Target, a cupin from Pseudomonadota: MHEGLPTATASPTCRVLRASDPALAEQGVFYASGISAQTTGATGLSLHRVTIPPGGLARPHLHAAHETAIYALTGTSKVWYGAALEHHEVVAAGDFLYIPAGMPHQPYNDGAEPAVVLVARTDPNTQESVVLLPELDHLHG

Starting nanobody (VHH): EVQLVESGGGLVQTGDSLRLSCAASGSLFSLLDNAWFRQAPGKQRELVARVTTGGSTEYADFAKVRFTISRDTAKQTVYLQMSSLRPEDTAVYYCAVEFLVWMYWGQGTQVTVSS

Here is the predicted structure of the unmutated complex.
Amino acid sequence: MHEGLPTATASPTCRVLRASDPALAEQGVFYASGISAQTTGATGLSLHRVTIPPGGLARPHLHAAHETAIYALTGTSKVWYGAALEHHEVVAAGDFLYIPAGMPHQPYNDGAEPAVVLVARTDPNTQESVVLLPELDHLHG
Amino acid sequence: EVQLVESGGGLVQTGDSLRLSCAASGSLFSLLDNAWFRQAPGKQRELVARVTTGGSTEYADFAKVRFTISRDTAKQTVYLQMSSLRPEDTAVYYCAVEFLVWMYWGQGTQVTVSS
Repeated sequence: MHEGLPTATASPTCRVLRASDPALAEQGVFYASGISAQTTGATGLSLHRVTIPPGGLARPHLHAAHETAIYALTGTSKVWYGAALEHHEVVAAGDFLYIPAGMPHQPYNDGAEPAVVLVARTDPNTQESVVLLPELDHLHG
Repeated sequence: EVQLVESGGGLVQTGDSLRLSCAASGSLFSLLDNAWFRQAPGKQRELVARVTTGGSTEYADFAKVRFTISRDTAKQTVYLQMSSLRPEDTAVYYCAVEFLVWMYWGQGTQVTVSS
């Protein structure tokens, strides 16, 4: 039982972040930060659960220094990628998606059901390694 | 889940004021940045105004003087107060919520400004 301990302990230890925990449930409808520097003291990676609602569209972006791995839990999402977002893929439940560092991409869900994915990144932060690409905002939506 | 309900659009005359409202349902309104976009016929959708969860605002150049974005956290509502309206402000206005890279917006509300 480690409730009340500071997030940055002197010695790393194993932690379970419970799905039922009110603090985790309150982090975001679209984005739950499971494993990160901020939640567990992780130093080399993060793992998030992302729910993309029907009609959800990310802004075009990249992660300059970090790789991303995605596993689709439920539903179907889609992604544009490439320097001008010229490539397209469909990511169905059970699929894996790899996104290299520096790759422009724009995920979205144009279906009628939510799409839920796990997102692992070689960036331990829950917040910003994101480089937005506003020059690409108009290409697909 | 988050749902956006836009209201306040309509037909007005040049010089009139109009307030657009966007009610957001859902438990996490305070964690979301809010924005208004507009799209005039034949034009690309463009930012009008943005307000962060911390209260910082950003306005497009055409909006800086005449439009004000604001939030009422207790009502989970974001507003766009538009004054001194001109025919070129005619557009569909979209409320949007932003979280990190993610955007979601509603169906839009039509604003038409007659000369």

The site took in the target's loop around Phe30 and Tyr31, the stretch from Val50 to His61, Pro107, and loop residues from Thr126 onward. Numbering ran sequentially along each chain, not by an antibody scheme. All structures and effects on binding were computed, from a model's assessment of the interface, and none was measured.

## Trial 1: L31M

Binder Leu31, in CDR1, had no assignable contacts, since the starting design could not be placed reliably on the target. With methionine, predicted affinity was essentially unchanged. The placement stayed uncertain, and the starting design remained the running best.

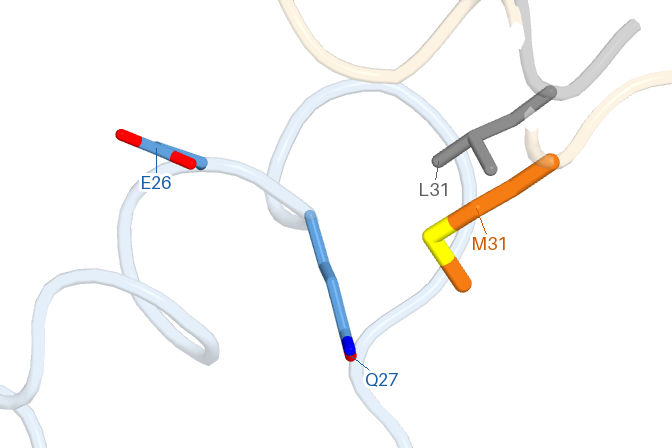
L31M near target Glu26 and Gln27, with the old side chain gray, the new one orange and target residues blue. The close-ups each come from a single predicted structure, whose polar contacts are dashed; the description keeps to bonds found in a majority of the models.

## Trial 2: L100K

Binder Leu100, in CDR3, likewise had no known partners. Lysine was predicted to improve binding, and this design became the running best. Lys100 hydrogen-bonded to the backbone of target Thr126, lay against Glu128, and bonded through its own backbone to Arg59. A long side chain with a polar tip probably suited this polar patch better than leucine.

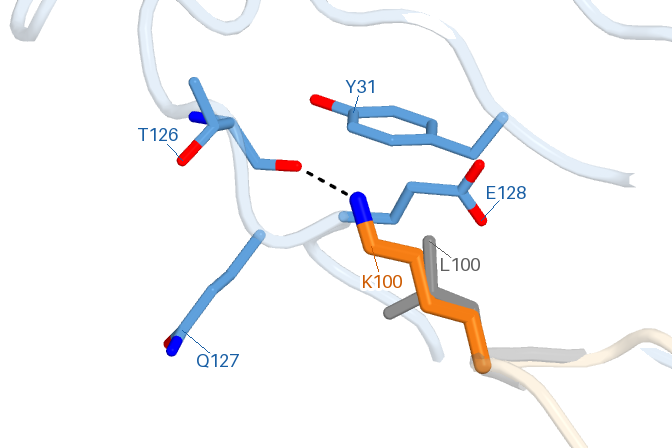
L100K with target Tyr31, Thr126, Gln127 and Glu128.

## Trial 3: V101L

Binder Val101 nestled against target Ala58, His61 and Val130, and shared a backbone hydrogen bond with Arg59. Predicted affinity fell sharply with leucine, and the edit was dropped. No dependable pose remained. The longer side chain may have overfilled the space, and valine's branching also favors an extended backbone suited to such pairing.

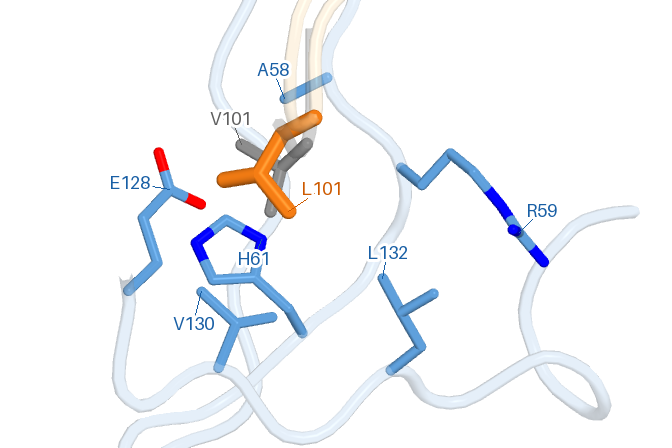
L101 of edit V101L with target Ala58, Arg59, His61 and Val130.

## Trial 4: R50D/F99D

Binder Arg50, in CDR2, sat near the like-charged target Arg59, while Phe99 rested on target Phe30 and Tyr31. The pair was predicted to impair binding and was discarded. Asp50 found no stable partner. Asp99 still touched both rings and hydrogen-bonded to Phe30's backbone; binder Trp102 gained Tyr31, while Lys100 lost its bond to Arg59. Putting a charge against aromatic rings may have been costly, though neither edit was tested alone.

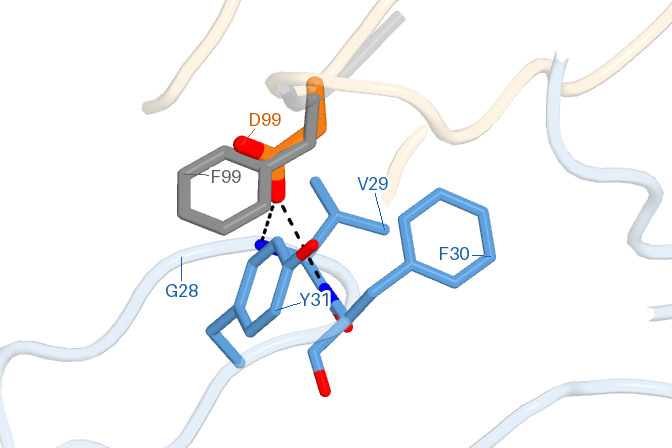
F99D with target Val29, Phe30 and Tyr31.

## Trial 5: L32K/W102F

Binder Leu32, in CDR1, grazed target Phe30. Trp102 filled a hydrophobic pocket formed by target Phe30, Val50, Ile52, Leu57, Ala58 and Pro107. The variant was expected to be a weaker binder and was not kept. Its position became uncertain. Phenylalanine plausibly underfilled the pocket, but Lys32 could share the blame.

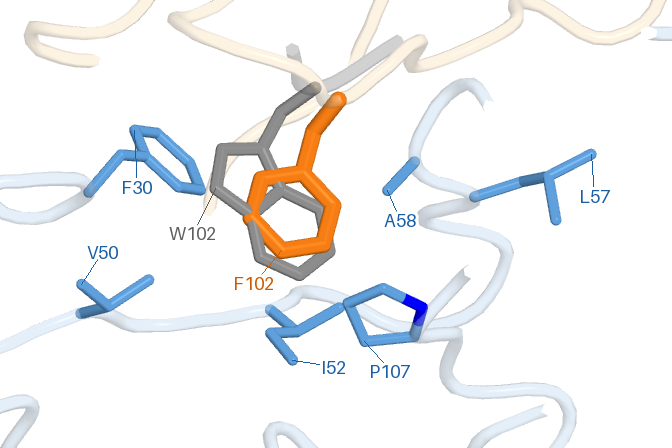
W102F with target Phe30, Val50, Ile52, Leu57, Ala58 and Pro107.

## Trial 6: L32F/W102I

The same binder residues changed: Leu32 at the edge of target Phe30, and Trp102 in the pocket. Predicted affinity fell steeply, so the running best stood. Again there was no reliable pose. Isoleucine is greasy but lacks tryptophan's broad, flat surface, a likely cause that could not be separated from the added bulk at position 32.

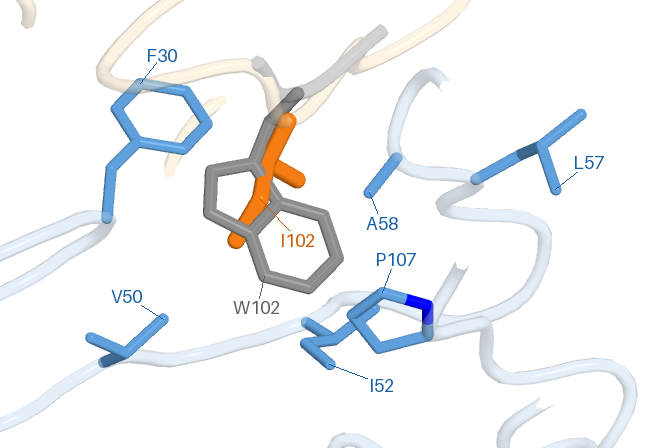
W102I with target Phe30, Val50, Ile52, Leu57, Ala58 and Pro107.

## Trial 7: K100P/M103Q

Binder Lys100 engaged target Arg59, Thr126 and Glu128. Met103, also in CDR3, paired backbones with target Leu57 and leaned on Arg59. These edits were predicted to impair binding and were set aside. The model could no longer place the binder with confidence. Proline was the likelier culprit, since it removes lysine's polar tip and constrains the backbone.

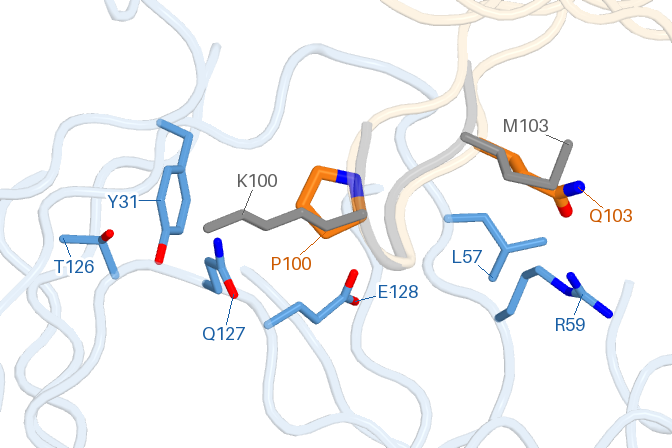
K100P/M103Q with target Leu57, Arg59, Thr126 and Glu128.

## Trial 8: E98D

Binder Glu98, early in CDR3, had no persistent contact with the target. Shortening it to aspartate lowered predicted affinity, and glutamate stayed. The pose became unreliable. Contacts did not explain this; an effect on the loop's shape was one possibility.

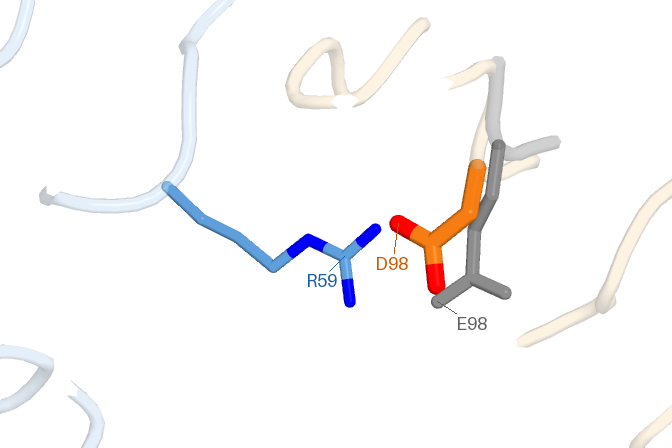
E98D with target Arg59.

## Trial 9: L32I

Binder Leu32 only brushed target Phe30. Isoleucine left predicted affinity about level and was not adopted. Ile32 made no lasting target contact, while binder Trp105 picked up target Leu57. The light touch at position 32 seemed dispensable.

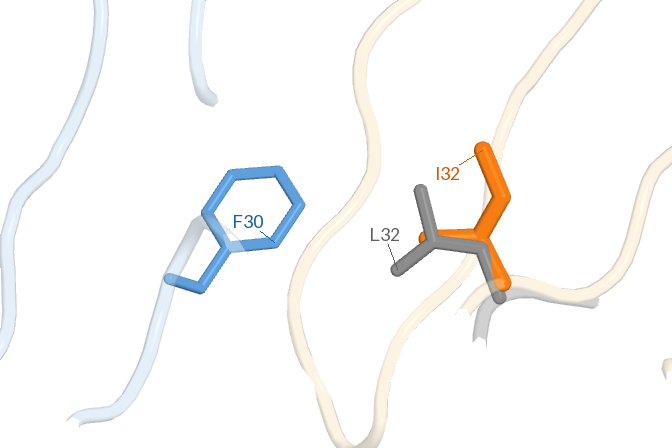
L32I with target Phe30.

## Trial 10: F99V/W102R

Binder Phe99 covered target Phe30 and Tyr31, and Trp102 occupied the hydrophobic pocket. This design was expected to be a much weaker binder and was rejected. No clear binding arrangement survived. Both aromatic side chains were gone, and arginine's charge would probably be hard to bury there, but their separate costs were unknown.

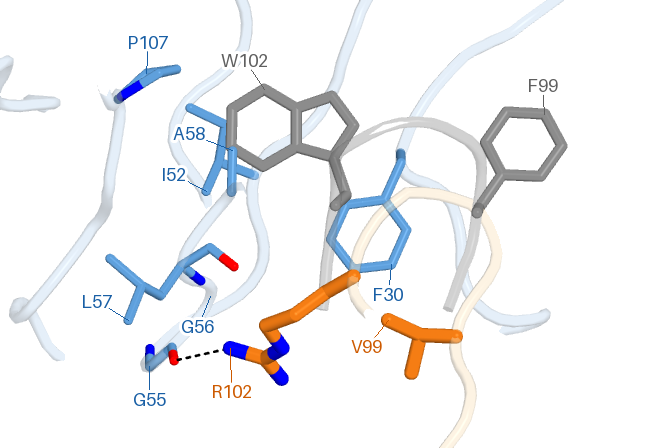
F99V/W102R with target Phe30, Ile52, Leu57, Ala58 and Pro107.

## Trial 11: F99L

This time binder Phe99, the partner of target Phe30 and Tyr31, changed alone. Predicted affinity fell, and phenylalanine was retained. Leu99 reached both rings, but binder Gln44 lost target His138 and Lys100 lost its backbone bond to Arg59. An aromatic face probably fitted this patch better than leucine, aspartate or valine.

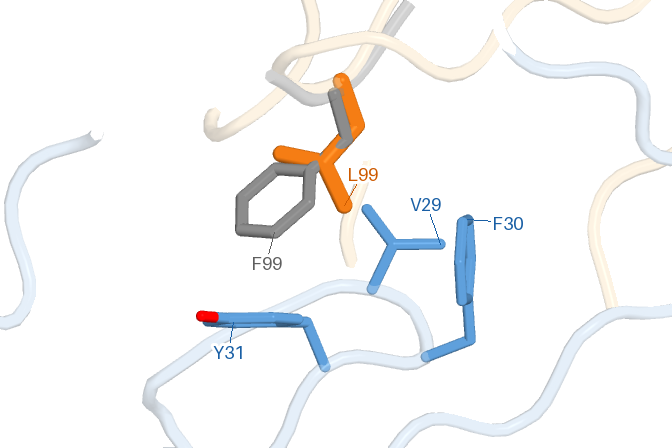
F99L with target Val29, Phe30 and Tyr31.

## Trial 12: V97A

Binder Val97, at the base of CDR3, made no consistent target contact. Alanine was predicted to impair binding and was not carried forward. The binder's placement became doubtful. With no direct contact to explain the result, valine may have been supporting the loop from within.

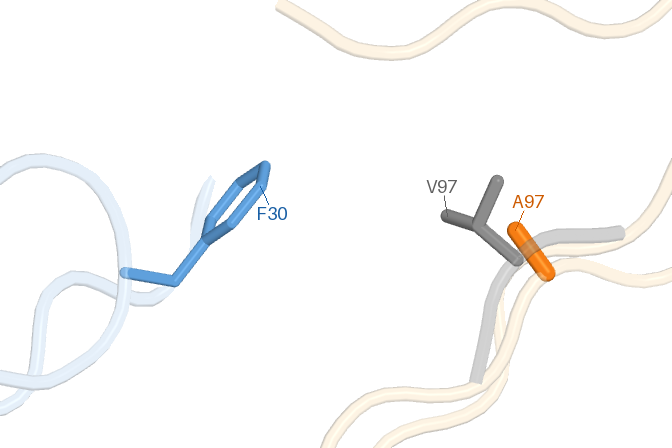
V97A with target Phe30.

## Trial 13: M103Q/Y104V

Binder Met103 lay along target Leu57 and Arg59, while Tyr104 spread over target Phe30, Pro53, Pro54 and Gly55. Predicted affinity rose, and both edits entered the running best. Gln103 preserved methionine's contacts, which strengthened the suspicion of proline in trial 7. Val104 touched only Phe30, and Lys100's backbone bond to Arg59 disappeared, so that bond was apparently not essential. The contacts explained neither the gain nor which edit supplied it.

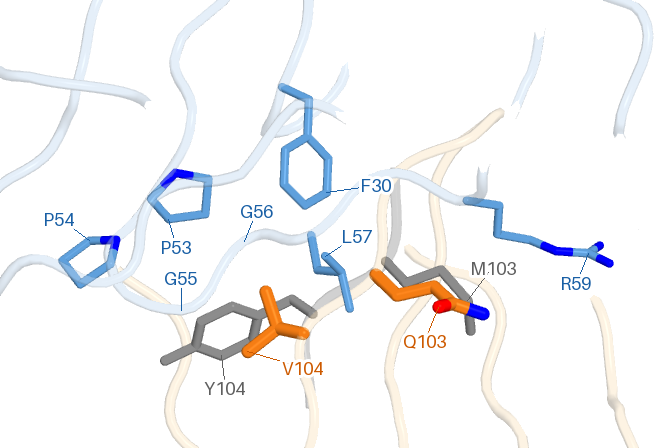
M103Q/Y104V with target Phe30, Pro53, Pro54, Gly55, Leu57 and Arg59.

## Trial 14: L31K/V104L

Binder Leu31 had no regular target partner, and Val104 sat against target Phe30. The result was expected to be a stronger binder and became the running best. Lys31 just reached target Glu26, and Leu104 settled on Gly55. Weak charge attraction or a closer fit over the glycine could each have helped.

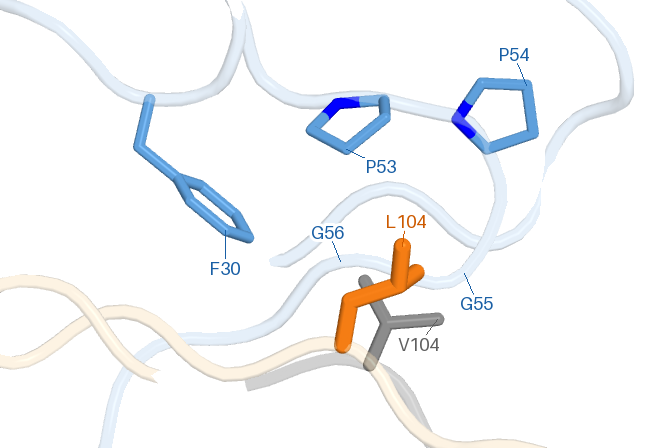
V104L with target Phe30, Pro54, Gly55 and Gly56.

## Trial 15: L104Y

Binder Leu104, resting on target Gly55, was returned to the original tyrosine. Reverting was predicted to impair binding, so leucine stayed. Tyr104 also touched Gly55, without regaining its earlier partners. This single edit showed a preference for leucine in this background, perhaps because the turn accommodated a smaller aliphatic side chain more easily.

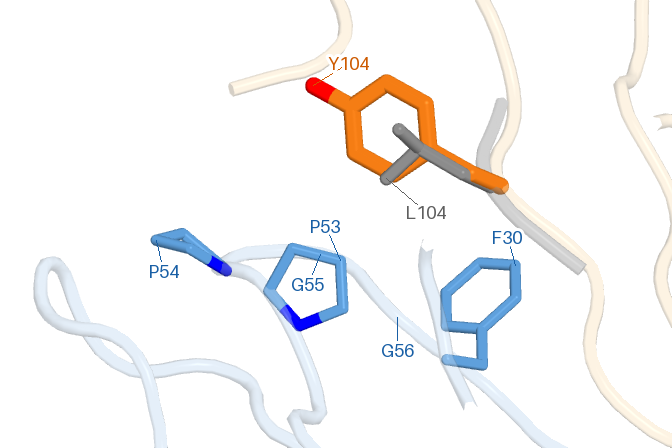
L104Y with target Phe30, Pro53, Pro54 and Gly55.

## What the predictions favor

The best design overall came from trial 14 and carried L31K/L100K/M103Q/Y104L. It was predicted to bind far better than the start, with moderate confidence in the modelled interface.

Its sequence: EVQLVESGGGLVQTGDSLRLSCAASGSLFSKLDNAWFRQAPGKQRELVARVTTGGSTEYADFAKVRFTISRDTAKQTVYLQMSSLRPEDTAVYYCAVEFKVWQLWGQGTQVTVSS

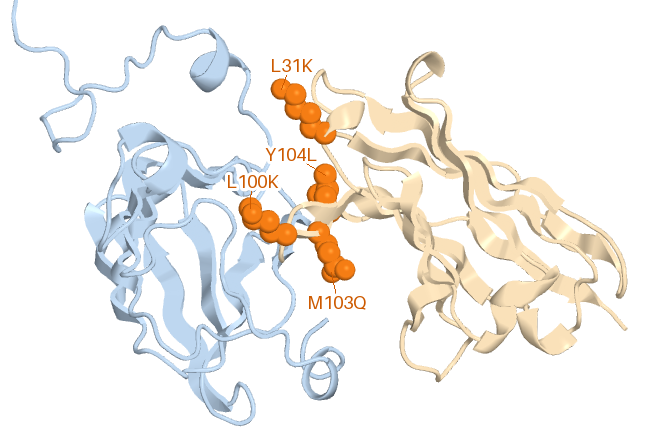
The final complex, with the target pale blue, the binder pale orange and side chains differing from the start as orange spheres.

CDR3 carried the interface. The predictions favored aromatic Phe99 against target Phe30 and Tyr31, Lys100 reaching the Thr126 backbone, and compact Val101 against Ala58, His61 and Val130. Trp102 filled the hydrophobic pocket, and every design replacing it fared worse, though each carried a second edit. Binder positions 101 and 103 paired backbones with target Arg59 and Leu57, with either methionine or glutamine serving at 103. Leucine was preferred to tyrosine at 104, while evidence for particular side chains at 31 and 32 was thin.

The predictions argued against lengthening Val101, removing the ring at 99 and, less directly, placing proline at 100 or a smaller or charged residue at 102. They also argued against shortening Val97 or Glu98, even though neither steadily touched the target.